# Designing a Minibinder Against an Actinomycetes Lipase, Edit by Edit

The target is a lipase from Actinomycetes, one of a family of enzymes that split the ester bonds of fats. The sequence used here may be a single domain of it.

Target: MSAQSASAQTTESAAAAQNPVIFVHGYGGAADDVSAIKQSFLDAGYSADQIHSLDFPNEQVNETTAQQLSTTVNSVLTQSGASKVDVIGFSMGSLSSRYYLKNLGGTAKVEHFASIAGANHGTASANWCWIITSDKACPQMAPGSTFLKNLNADDETPGTTTQYATWASHSDGTISPPESIQLEGAANHWTAEDTDHVGTLTNPAVQRDVIAFFGAAG

The site is mostly greasy, with a polar fringe. Target residues W128, C129, I131 and I132 lie on helices, as do C138 and M141. Around them are A124, S125 and A126, and loops supply Y27, G28, T133, G173 and T174.

The binder is a 69-residue minibinder built from three helices. Helices 1 and 3 make the main contacts. In the starting model, F56, M60, F63, F64 and M66 on helix 3 cover much of the greasy surface, and I18 on helix 1 touches I131 and I132.

Starting binder: QLPGLTFAEMFNLFLQLIERYRRGEITLDELYAMLNELYDGANFKSEADRDRFDEFYREMAGFFRMRQQ

Modelled complex:
């Protein structure tokens, strides 16, 4: 009798109560960035077909990515039979996801939103977008952009059935200042150890906290 | 040794390298390496010029980190 048999059954039973998860990558990233967190979710009892990653081009504005997220959420709900999904937004992916939640009816379909090192109030680093690149997504992260003003107006954590949490490192180095990551109305967390921007995503303690936030055993 | 540069003069040297990237002559990774070498070798006309450019440079480094995911 293998330990895998006993573990797999216990793990599979817990995962049957869990929502499908959709990962939204950041600026400059790719759908495969979900690999940074995938093993932790598998270890916690998720099956591979419950873990999804949105694929979209780097130059795409956040509103368009949010529309693709909406389409993906609908497809995942139909295919899985689940009533809700959980969403992880990393870095700029937090902005795309929040646009979906606020403007595209996402709060009816998302039970938990986890923002990992999200550029939620922008970053001084994005002030360079106009100089270096011609893409239209990068400038949306500049402090004071019209996109951010509209996204953050009124209620940063809309809806009554969606729960919001954030994870930030004081040493992020990419989101400046790192307090920009926090959302009013969310459960906001600082990492116990200094991590850089990508290090917050790969941090095992952060991954464990996100899994617990989604209601799975870590 | 080279004459000290103002903030604007150093920034203009940065823009020349950035334009090479925008024209496709160098990659983004090559751009970042070249900007770092230019900054590391910089001799500024005054401490005030260096302090202003250091702040600007930190923001630029943050941009490249965003791109690296």
């Amino acid at each position: 009798m293998s330990a895998q048999s006993a573990s797999a059954q216990t793990t599979e039973s817990a995962a049957a109560a869990q929502n499908p998860v959709i990962f939204v990558h950041g600026y400059g990233g790719a759908a495969d960035d979900v690999s940074a967190i995938k093993q932790s979710f598998l270890d916690a009892g998720y099956s591979a077909d419950q873990i999804h990653s949105l694929d979209f081009p780097n130059e795409q504005v956040n509103e368009t990515t949010a529309q693709q997220l909406s389409t993906t959420v609908n497809s995942v709900l139909t295919q899985s039979g689940a009533s809700k999904v959980d969403v992880i937004g990393f870095s700029m992916g937090s902005l795309s996801s929040r646009y979906y939640l606020k403007n595209l009816g996402g709060t009816a379909k998302v039970e938990h939103f986890a923002s990992i090192a999200g550029a939620n109030h922008g970053t001084a680093s994005a002030n360079w977008c106009w100089i270096i690149t011609s893409d239209k997504a990068c400038p949306q992260m500049a402090p004071g952009s019209t996109f951010l003003k509209n996204l953050n107006a009124d209620d940063e954590t809309p809806g009554t059935t969606t729960q919001y949490a954030t994870w930030a490192s004081h040493s992020d180095g990419t989101i400046s200042p790192p307090e920009s990551i926090q959302l009013e109305g969310a459960a906001n967390h600082w990492t116990a150890e200094d991590t850089d921007h990508v290090g917050t995503l790969t941090n095992p303690a952060v991954q464990r906290d996100v899994i617990a936030f989604f209601g799975a055993a870590g | 040794q080279l004459p000290g540069l103002t903030f604007a003069e150093m920034f203009n040297l940065f823009l020349q390298l950035i334009e090479r990237y925008r024209r496709g002559e160098i990659t983004l990774d090559e751009l970042y390496a070249m900007l770092n070498e230019l900054y590391d070798g910089a001799n500024f006309k005054s401490e005030a010029d260096r302090d202003r450019f250091d702040e600007f440079y930190r923001e630029m480094a943050g941009f490249f980190r965003m791109r690296q995911q």

Each variant below changes the best design so far, and replaces it only if it ranks higher. Structures and outcomes alike are computed, not measured: each verdict on binding reflects how a structure prediction model judged the modelled interface.

## 1. F56M

The first variant replaced the phenylalanine at position 56, on helix 3, with methionine. It ranked higher than the starting design and became the best design so far. F56 had rested against the target's W128, and M56 still did, so greasy contact was kept. What the model added was a hydrogen bond from the backbone of M56 to W128, and another from the binder's R67 to the target's Y27. These extra polar contacts may account for the gain.

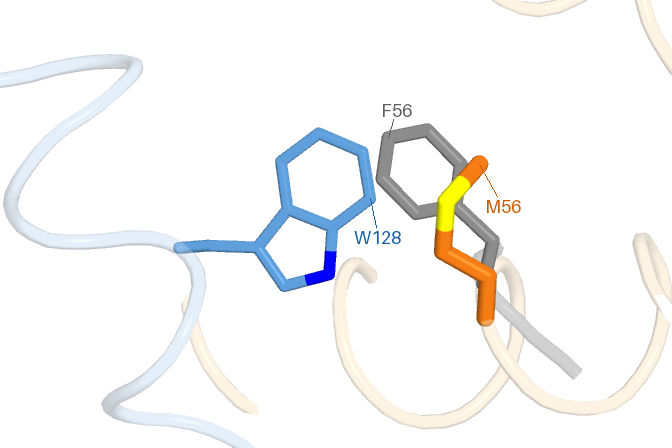
Close-up of F56M beside the target's W128, with the old side chain in gray, the new one in orange and the target's residues in blue. The close-ups each come from a single predicted structure, whose polar contacts are dashed; the description keeps to bonds found in a majority of the models.

## 2. M60L

One helical turn along, M60 became leucine. The variant ranked level with the best design so far, which stayed in place. Both side chains packed against W128. Methionine and leucine are similar in size and both greasy, which probably explains why the exchange made so little difference. A new hydrogen bond from the binder's R65 to the target's T174 brought no visible benefit.

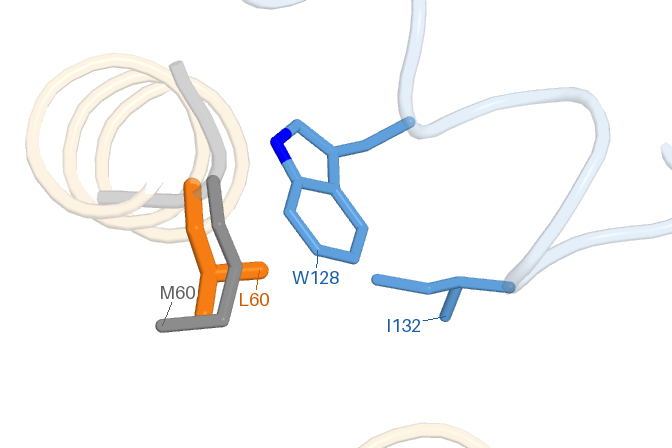
Close-up of M60L, with the target's W128 and I132 drawn.

## 3. R65A

Here the arginine at position 65, toward the end of helix 3, was cut back to alanine. The edit is predicted to be tolerated, with no real change in rank, and it was not carried forward. The side chain of R65 had made a hydrogen bond to the backbone of G173 in a target loop. A65 has nothing to make that bond with, and only grazed T174. The likely reading is that this hydrogen bond contributed little to the computed binding.

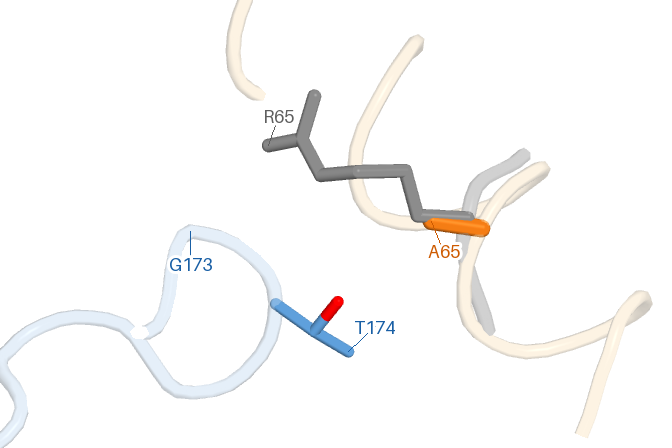
Close-up of R65A near the target's G173 and T174.

## 4. M56G

This variant returned to position 56 and swapped the new methionine for glycine, removing the side chain altogether. Computed binding stayed about where it was, so M56 was kept. The packing against W128 disappeared, but the backbone hydrogen bond to W128 remained. That fits the idea that the backbone contact matters at least as much as the side chain here, though it does not prove it.

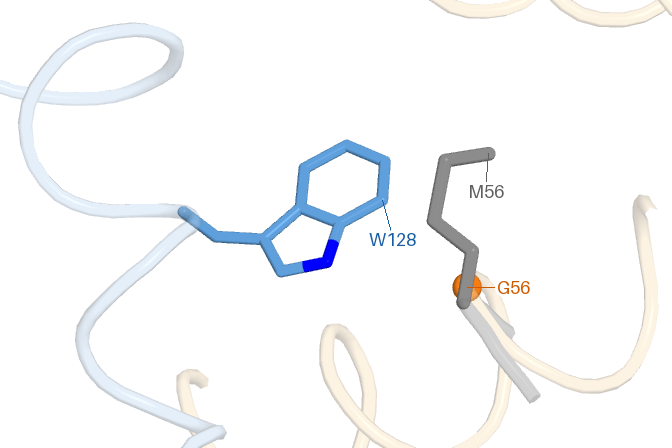
Close-up of M56G at the target's W128.

## 5. A8D, E59D and M60L

Three edits arrived together: alanine to aspartate at position 8 on helix 1, and glutamate to aspartate at 59 and methionine to leucine at 60, both on helix 3. Predicted binding was stronger, and all three were carried forward in a new best design so far. Position 8 had no lasting contact with the target before or after. E59 had touched A124, while the shorter D59 touched both A124 and S125. L60 kept its place against W128.

M60L had made no difference alone, so the gain came with A8D, E59D or the combination. The added contact with S125 makes E59D a reasonable suspect, but nothing here isolates it.

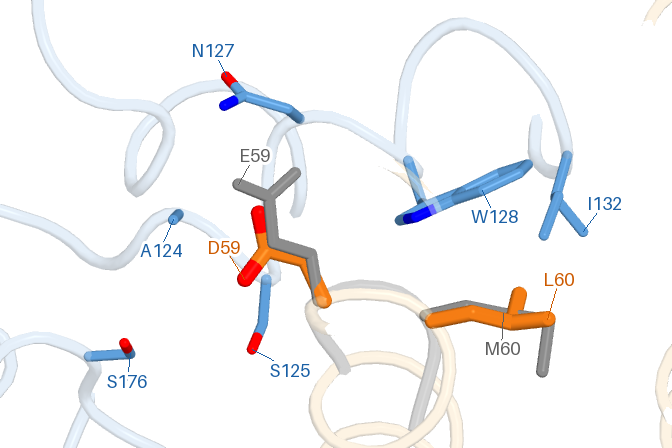
Close-up of E59D and M60L, with target residues including A124, S125 and W128 drawn.

## 6. E19D

On helix 1, E19 was shortened to aspartate. The variant ranked about the same, and the best design so far was unchanged. Neither acid had a lasting contact with the target, and both carry the same negative charge, so a small effect is unsurprising. In the model, the binder's F11 also lost its contact with the target's I131, apparently at no cost to the ranking.

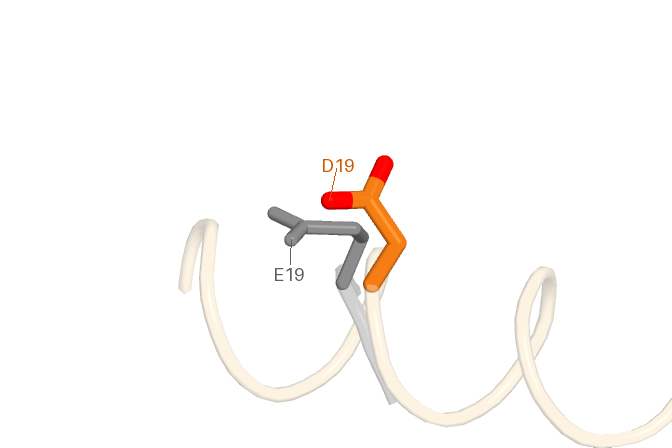
Close-up of E19D, where no target residue is close enough to be drawn.

## 7. R52E

Position 52, near the start of helix 3, went from arginine to glutamate, a full reversal of charge. It too is predicted to be tolerated, and the best design so far stood. Neither side chain settled against the target. Reversing a charge can matter a great deal beside a charged partner, but with no such partner in contact, the model appears indifferent.

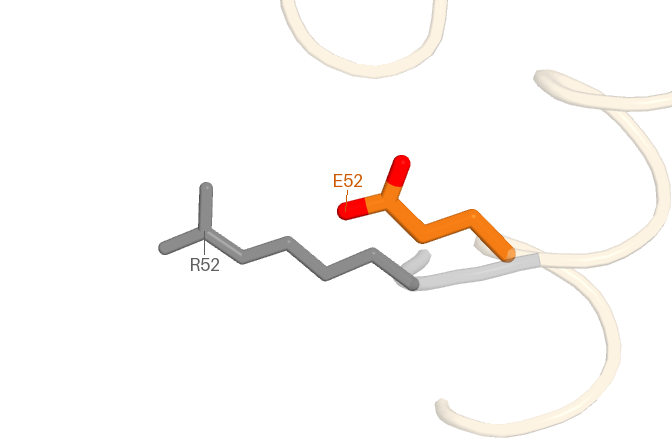
Close-up of R52E, with no target residue near enough to be drawn.

## 8. N36R, R67A and Q68K

This set combined asparagine to arginine at 36 on helix 2 with arginine to alanine at 67 and glutamine to lysine at 68, both at the far end of helix 3. Together they left the rank essentially unmoved, and none was kept. Positions 36 and 68 made no lasting contact in either version.

R67 was much busier: it packed against the target's Y27, hydrogen-bonded to it, and formed a salt bridge with the target's D135. A67 lost nearly all of that, and the neighboring M66 also let go of S125. Either those contacts counted for little, or another edit made up for their loss.

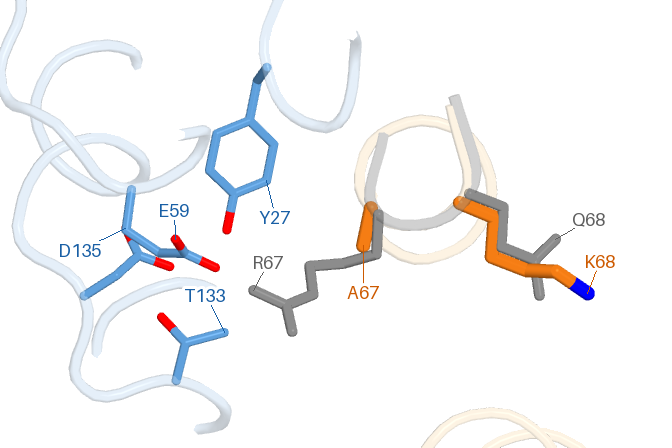
Close-up of R67A and Q68K, with the target's Y27, E59, T133 and D135 drawn.

## 9. R67A

Tested by itself, R67A separates those two possibilities. The result was again a rank close to that of the best design so far, which kept its arginine. The contact changes were the same: the hydrogen bond and packing at Y27 went, as did the salt bridge to D135 and M66's contact with S125. So no compensating edit was needed. A charged side chain's contacts can look impressive in a model and still add little to its predicted binding, perhaps because arginine must give up water to make them.

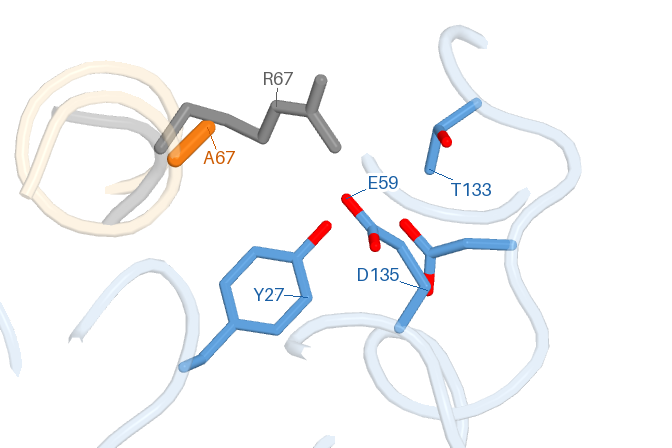
Close-up of R67A alone, near the target's Y27, T133 and D135.

## 10. L17T

Leucine 17, on helix 1, became threonine, a smaller and more polar residue. Computed binding neither rose nor fell appreciably, and L17 stayed. Neither residue held a contact with the target, so the interface gave the model little reason to prefer one over the other.

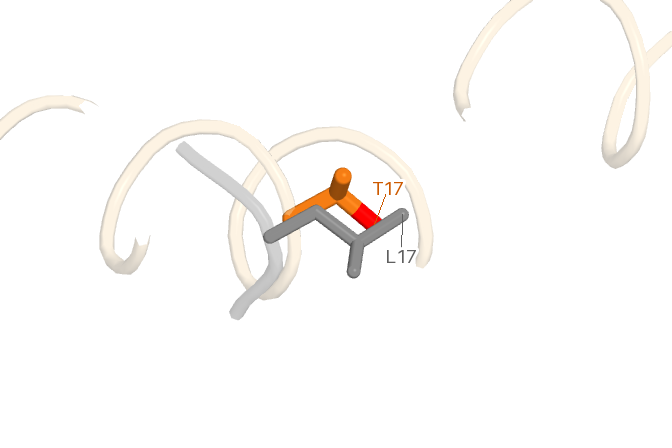
Close-up of L17T, with no target residue close enough to be drawn.

## 11. S46T, F53A and R67A

Serine 46, in the loop before helix 3, became threonine. On helix 3, F53 became alanine and R67A appeared once more. This combination is predicted to be advantageous, and all three edits entered the best design so far. Positions 46 and 53 had no lasting contact with the target in either version. R67A again gave up its bonds to Y27 and D135, and M66 again lost S125. Over on helix 1, I18 gained a contact with W128.

Since R67A had been neutral alone, the improvement came with S46T, F53A or the three acting together. The contacts do not say which.

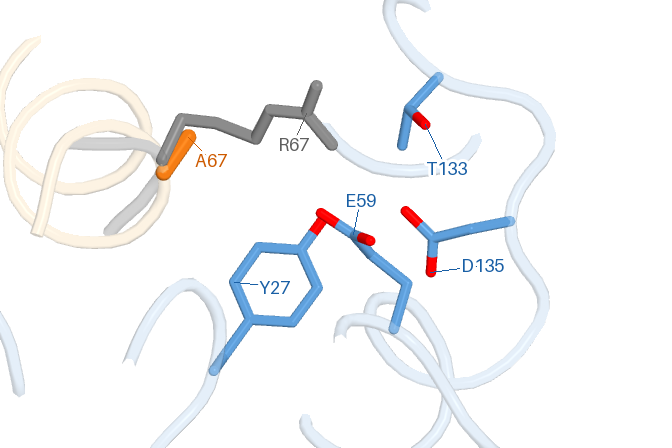
Close-up of R67A in the triple variant, with the target's Y27, E59, T133 and D135 drawn.

## 12. M56W, G62A and R65E

All three of these edits fall on helix 3: methionine to tryptophan at 56, glycine to alanine at 62, and arginine to glutamate at 65. The variant ranked far lower, and the best design so far was retained. W56 still packed against W128 and made a backbone hydrogen bond to it, while A62 brushed the same target residues as G62 had. E65 lost the hydrogen bond to the backbone of G173.

Losing that bond had cost nothing when R65 became alanine in an earlier design, so the negative charge may be the greater problem. The bulk of W56 or the added methyl at 62 could equally be involved.

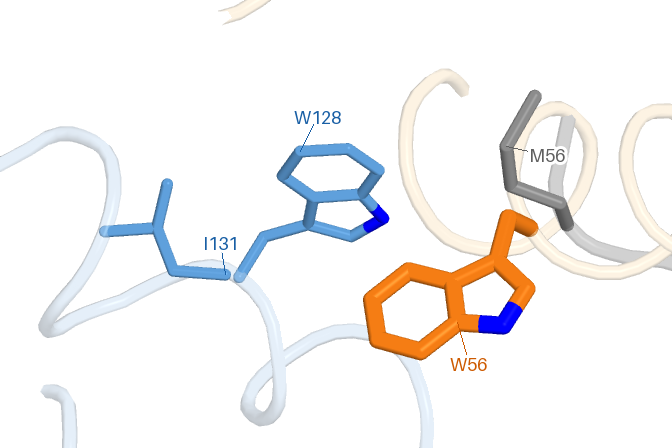
Close-up of M56W beside the target's W128 and I131.

## 13. L28F, R65D and M66G

This variant changed leucine to phenylalanine at 28 on helix 2, and on helix 3 arginine to aspartate at 65 and methionine to glycine at 66. Together they are predicted to be badly damaging, and the best design so far held. Position 28 only skimmed I132 either way, and D65 lost the bond to G173. M66 had packed against Y27, M141 and T174; G66 kept only a backbone hydrogen bond to T174.

New contacts appeared nearby, including F63 with S125 and A67 with Y27, but did not rescue the design. Losing a greasy side chain at 66 and placing an acid at 65 are both plausible causes, and they were not separated.

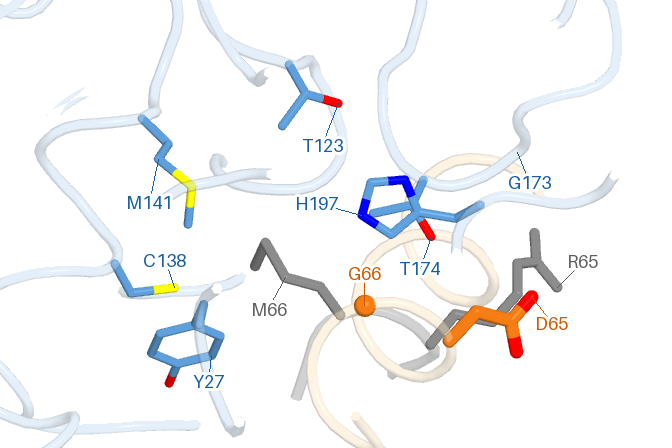
Close-up of M66G and R65D, with target residues including Y27, M141, G173 and T174 drawn.

## 14. M66L

Position 66 was then given leucine in place of methionine. Rank held roughly steady, so M66 remained. L66 still packed against M141 and T174 but lost Y27. Leucine keeps most of methionine's greasy bulk, which is probably why the model accepts it, and contact with Y27 seems dispensable.

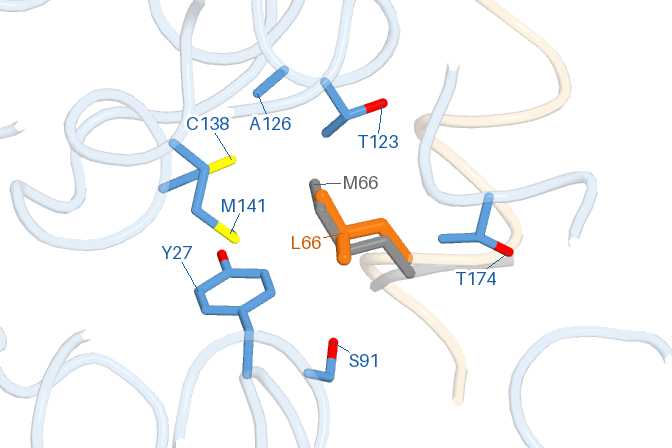
Close-up of M66L, with target residues including Y27, M141 and T174 drawn.

## 15. Y21W

On helix 1, tyrosine 21 was enlarged to tryptophan. Predicted binding was weaker, and the edit was dropped. Both side chains packed against I132, so the listed contacts do not explain the drop. Tryptophan's greater bulk may simply fit less well here.

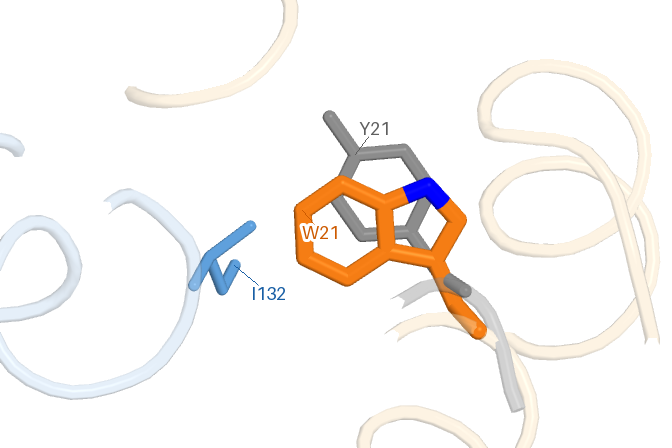
Close-up of Y21W against the target's I132.

## 16. M56Y

Tyrosine took the place of methionine at position 56. The two versions ranked about equally, and methionine stayed. Y56 packed against W128 and added a backbone hydrogen bond to it. An aromatic ring is therefore predicted to be tolerated here, although this says nothing certain about the larger tryptophan.

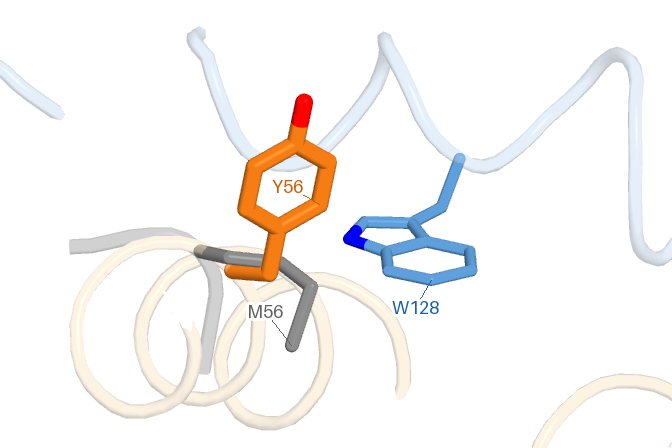
Close-up of M56Y at the target's W128.

## 17. F7T

Near the start of helix 1, phenylalanine 7 became threonine. This variant ranks higher, and F7T joined the best design so far. Neither residue had a lasting contact with the target, so the interface offers no explanation. An indirect effect through the binder itself is possible, but unproven.

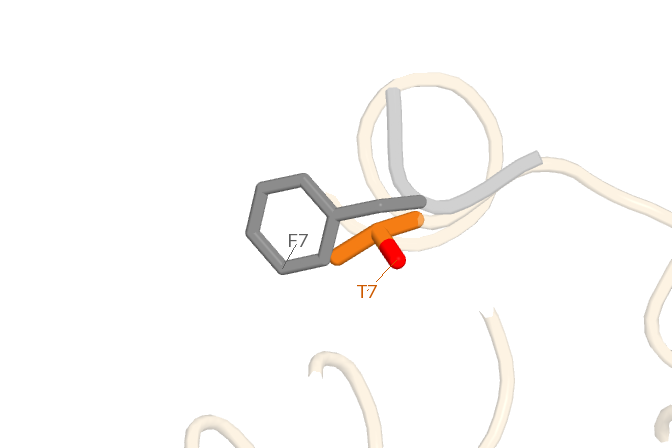
Close-up of F7T, where no target residue is close enough to be drawn.

## 18. F63V

Finally, phenylalanine 63, on helix 3, was reduced to valine. Computed binding went down sharply, and F63 was kept. F63 had packed against W128, C129, I132 and C138. V63 held on to W128 and I132 and picked up S125, but lost both cysteines. Two contacts from helix 1 also vanished: F11 with I131 and Y21 with I132. Valine is probably too small to fill the space that phenylalanine occupied.

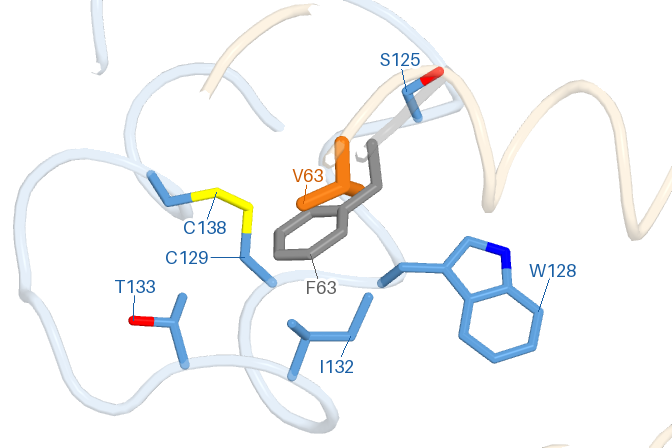
Close-up of F63V, with target residues including W128, C129, I132 and C138 drawn.

## The best design overall

The best design is the one that F7T produced. It carries F7T, A8D, S46T, F53A, F56M, E59D, M60L and R67A, and is predicted to bind far better than the starting design.

Final binder: QLPGLTTDEMFNLFLQLIERYRRGEITLDELYAMLNELYDGANFKTEADRDRADEMYRDLAGFFRMAQQ

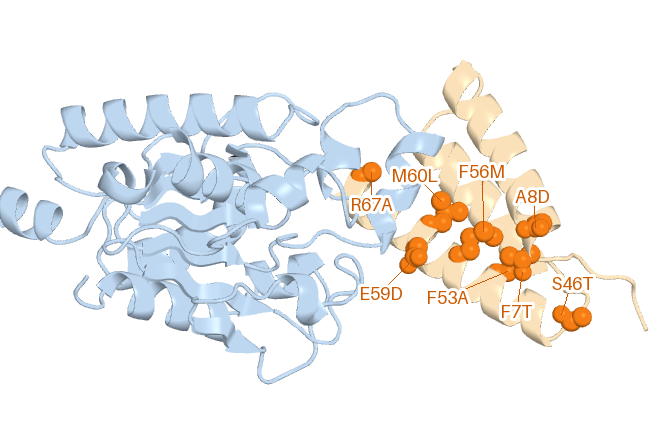
The whole final complex, with the target in pale blue, the binder in pale orange and the side chains that differ from the start as orange spheres.

## What this target wants from a binder

The predictions favor a greasy core on helix 3, set against W128, C129, I132 and C138. F63 is its clearest anchor: a large aromatic side chain is favored there, and shrinking it to valine is strongly disfavored. Position 60 accepts either methionine or leucine against W128. Position 66 also takes either one, next to M141 and T174; glycine there appeared only in a poor combination, so avoiding it is a caution, not a proven rule.

Position 56 is more permissive. Methionine ranked above phenylalanine, yet glycine and tyrosine matched methionine. Tryptophan is suspect only through a mixed variant.

On helix 1, F11, I18 and Y21 extend the greasy contact to I131 and I132. Tyrosine is favored over tryptophan at 21.

Polar contacts at the edge need more care. Aspartate at 59, beside A124 and S125, belongs to a favored combination but was never tested alone. Arginine at 65 can become alanine at no predicted cost, while both variants with an acid there fell far, always alongside other edits. Arginine at 67 is dispensable, despite its modelled bonds to Y27 and D135.

Last, some helpful edits never touched the target. F7T ranked higher on its own, so positions away from the interface deserve testing too, even when the contacts cannot explain the result.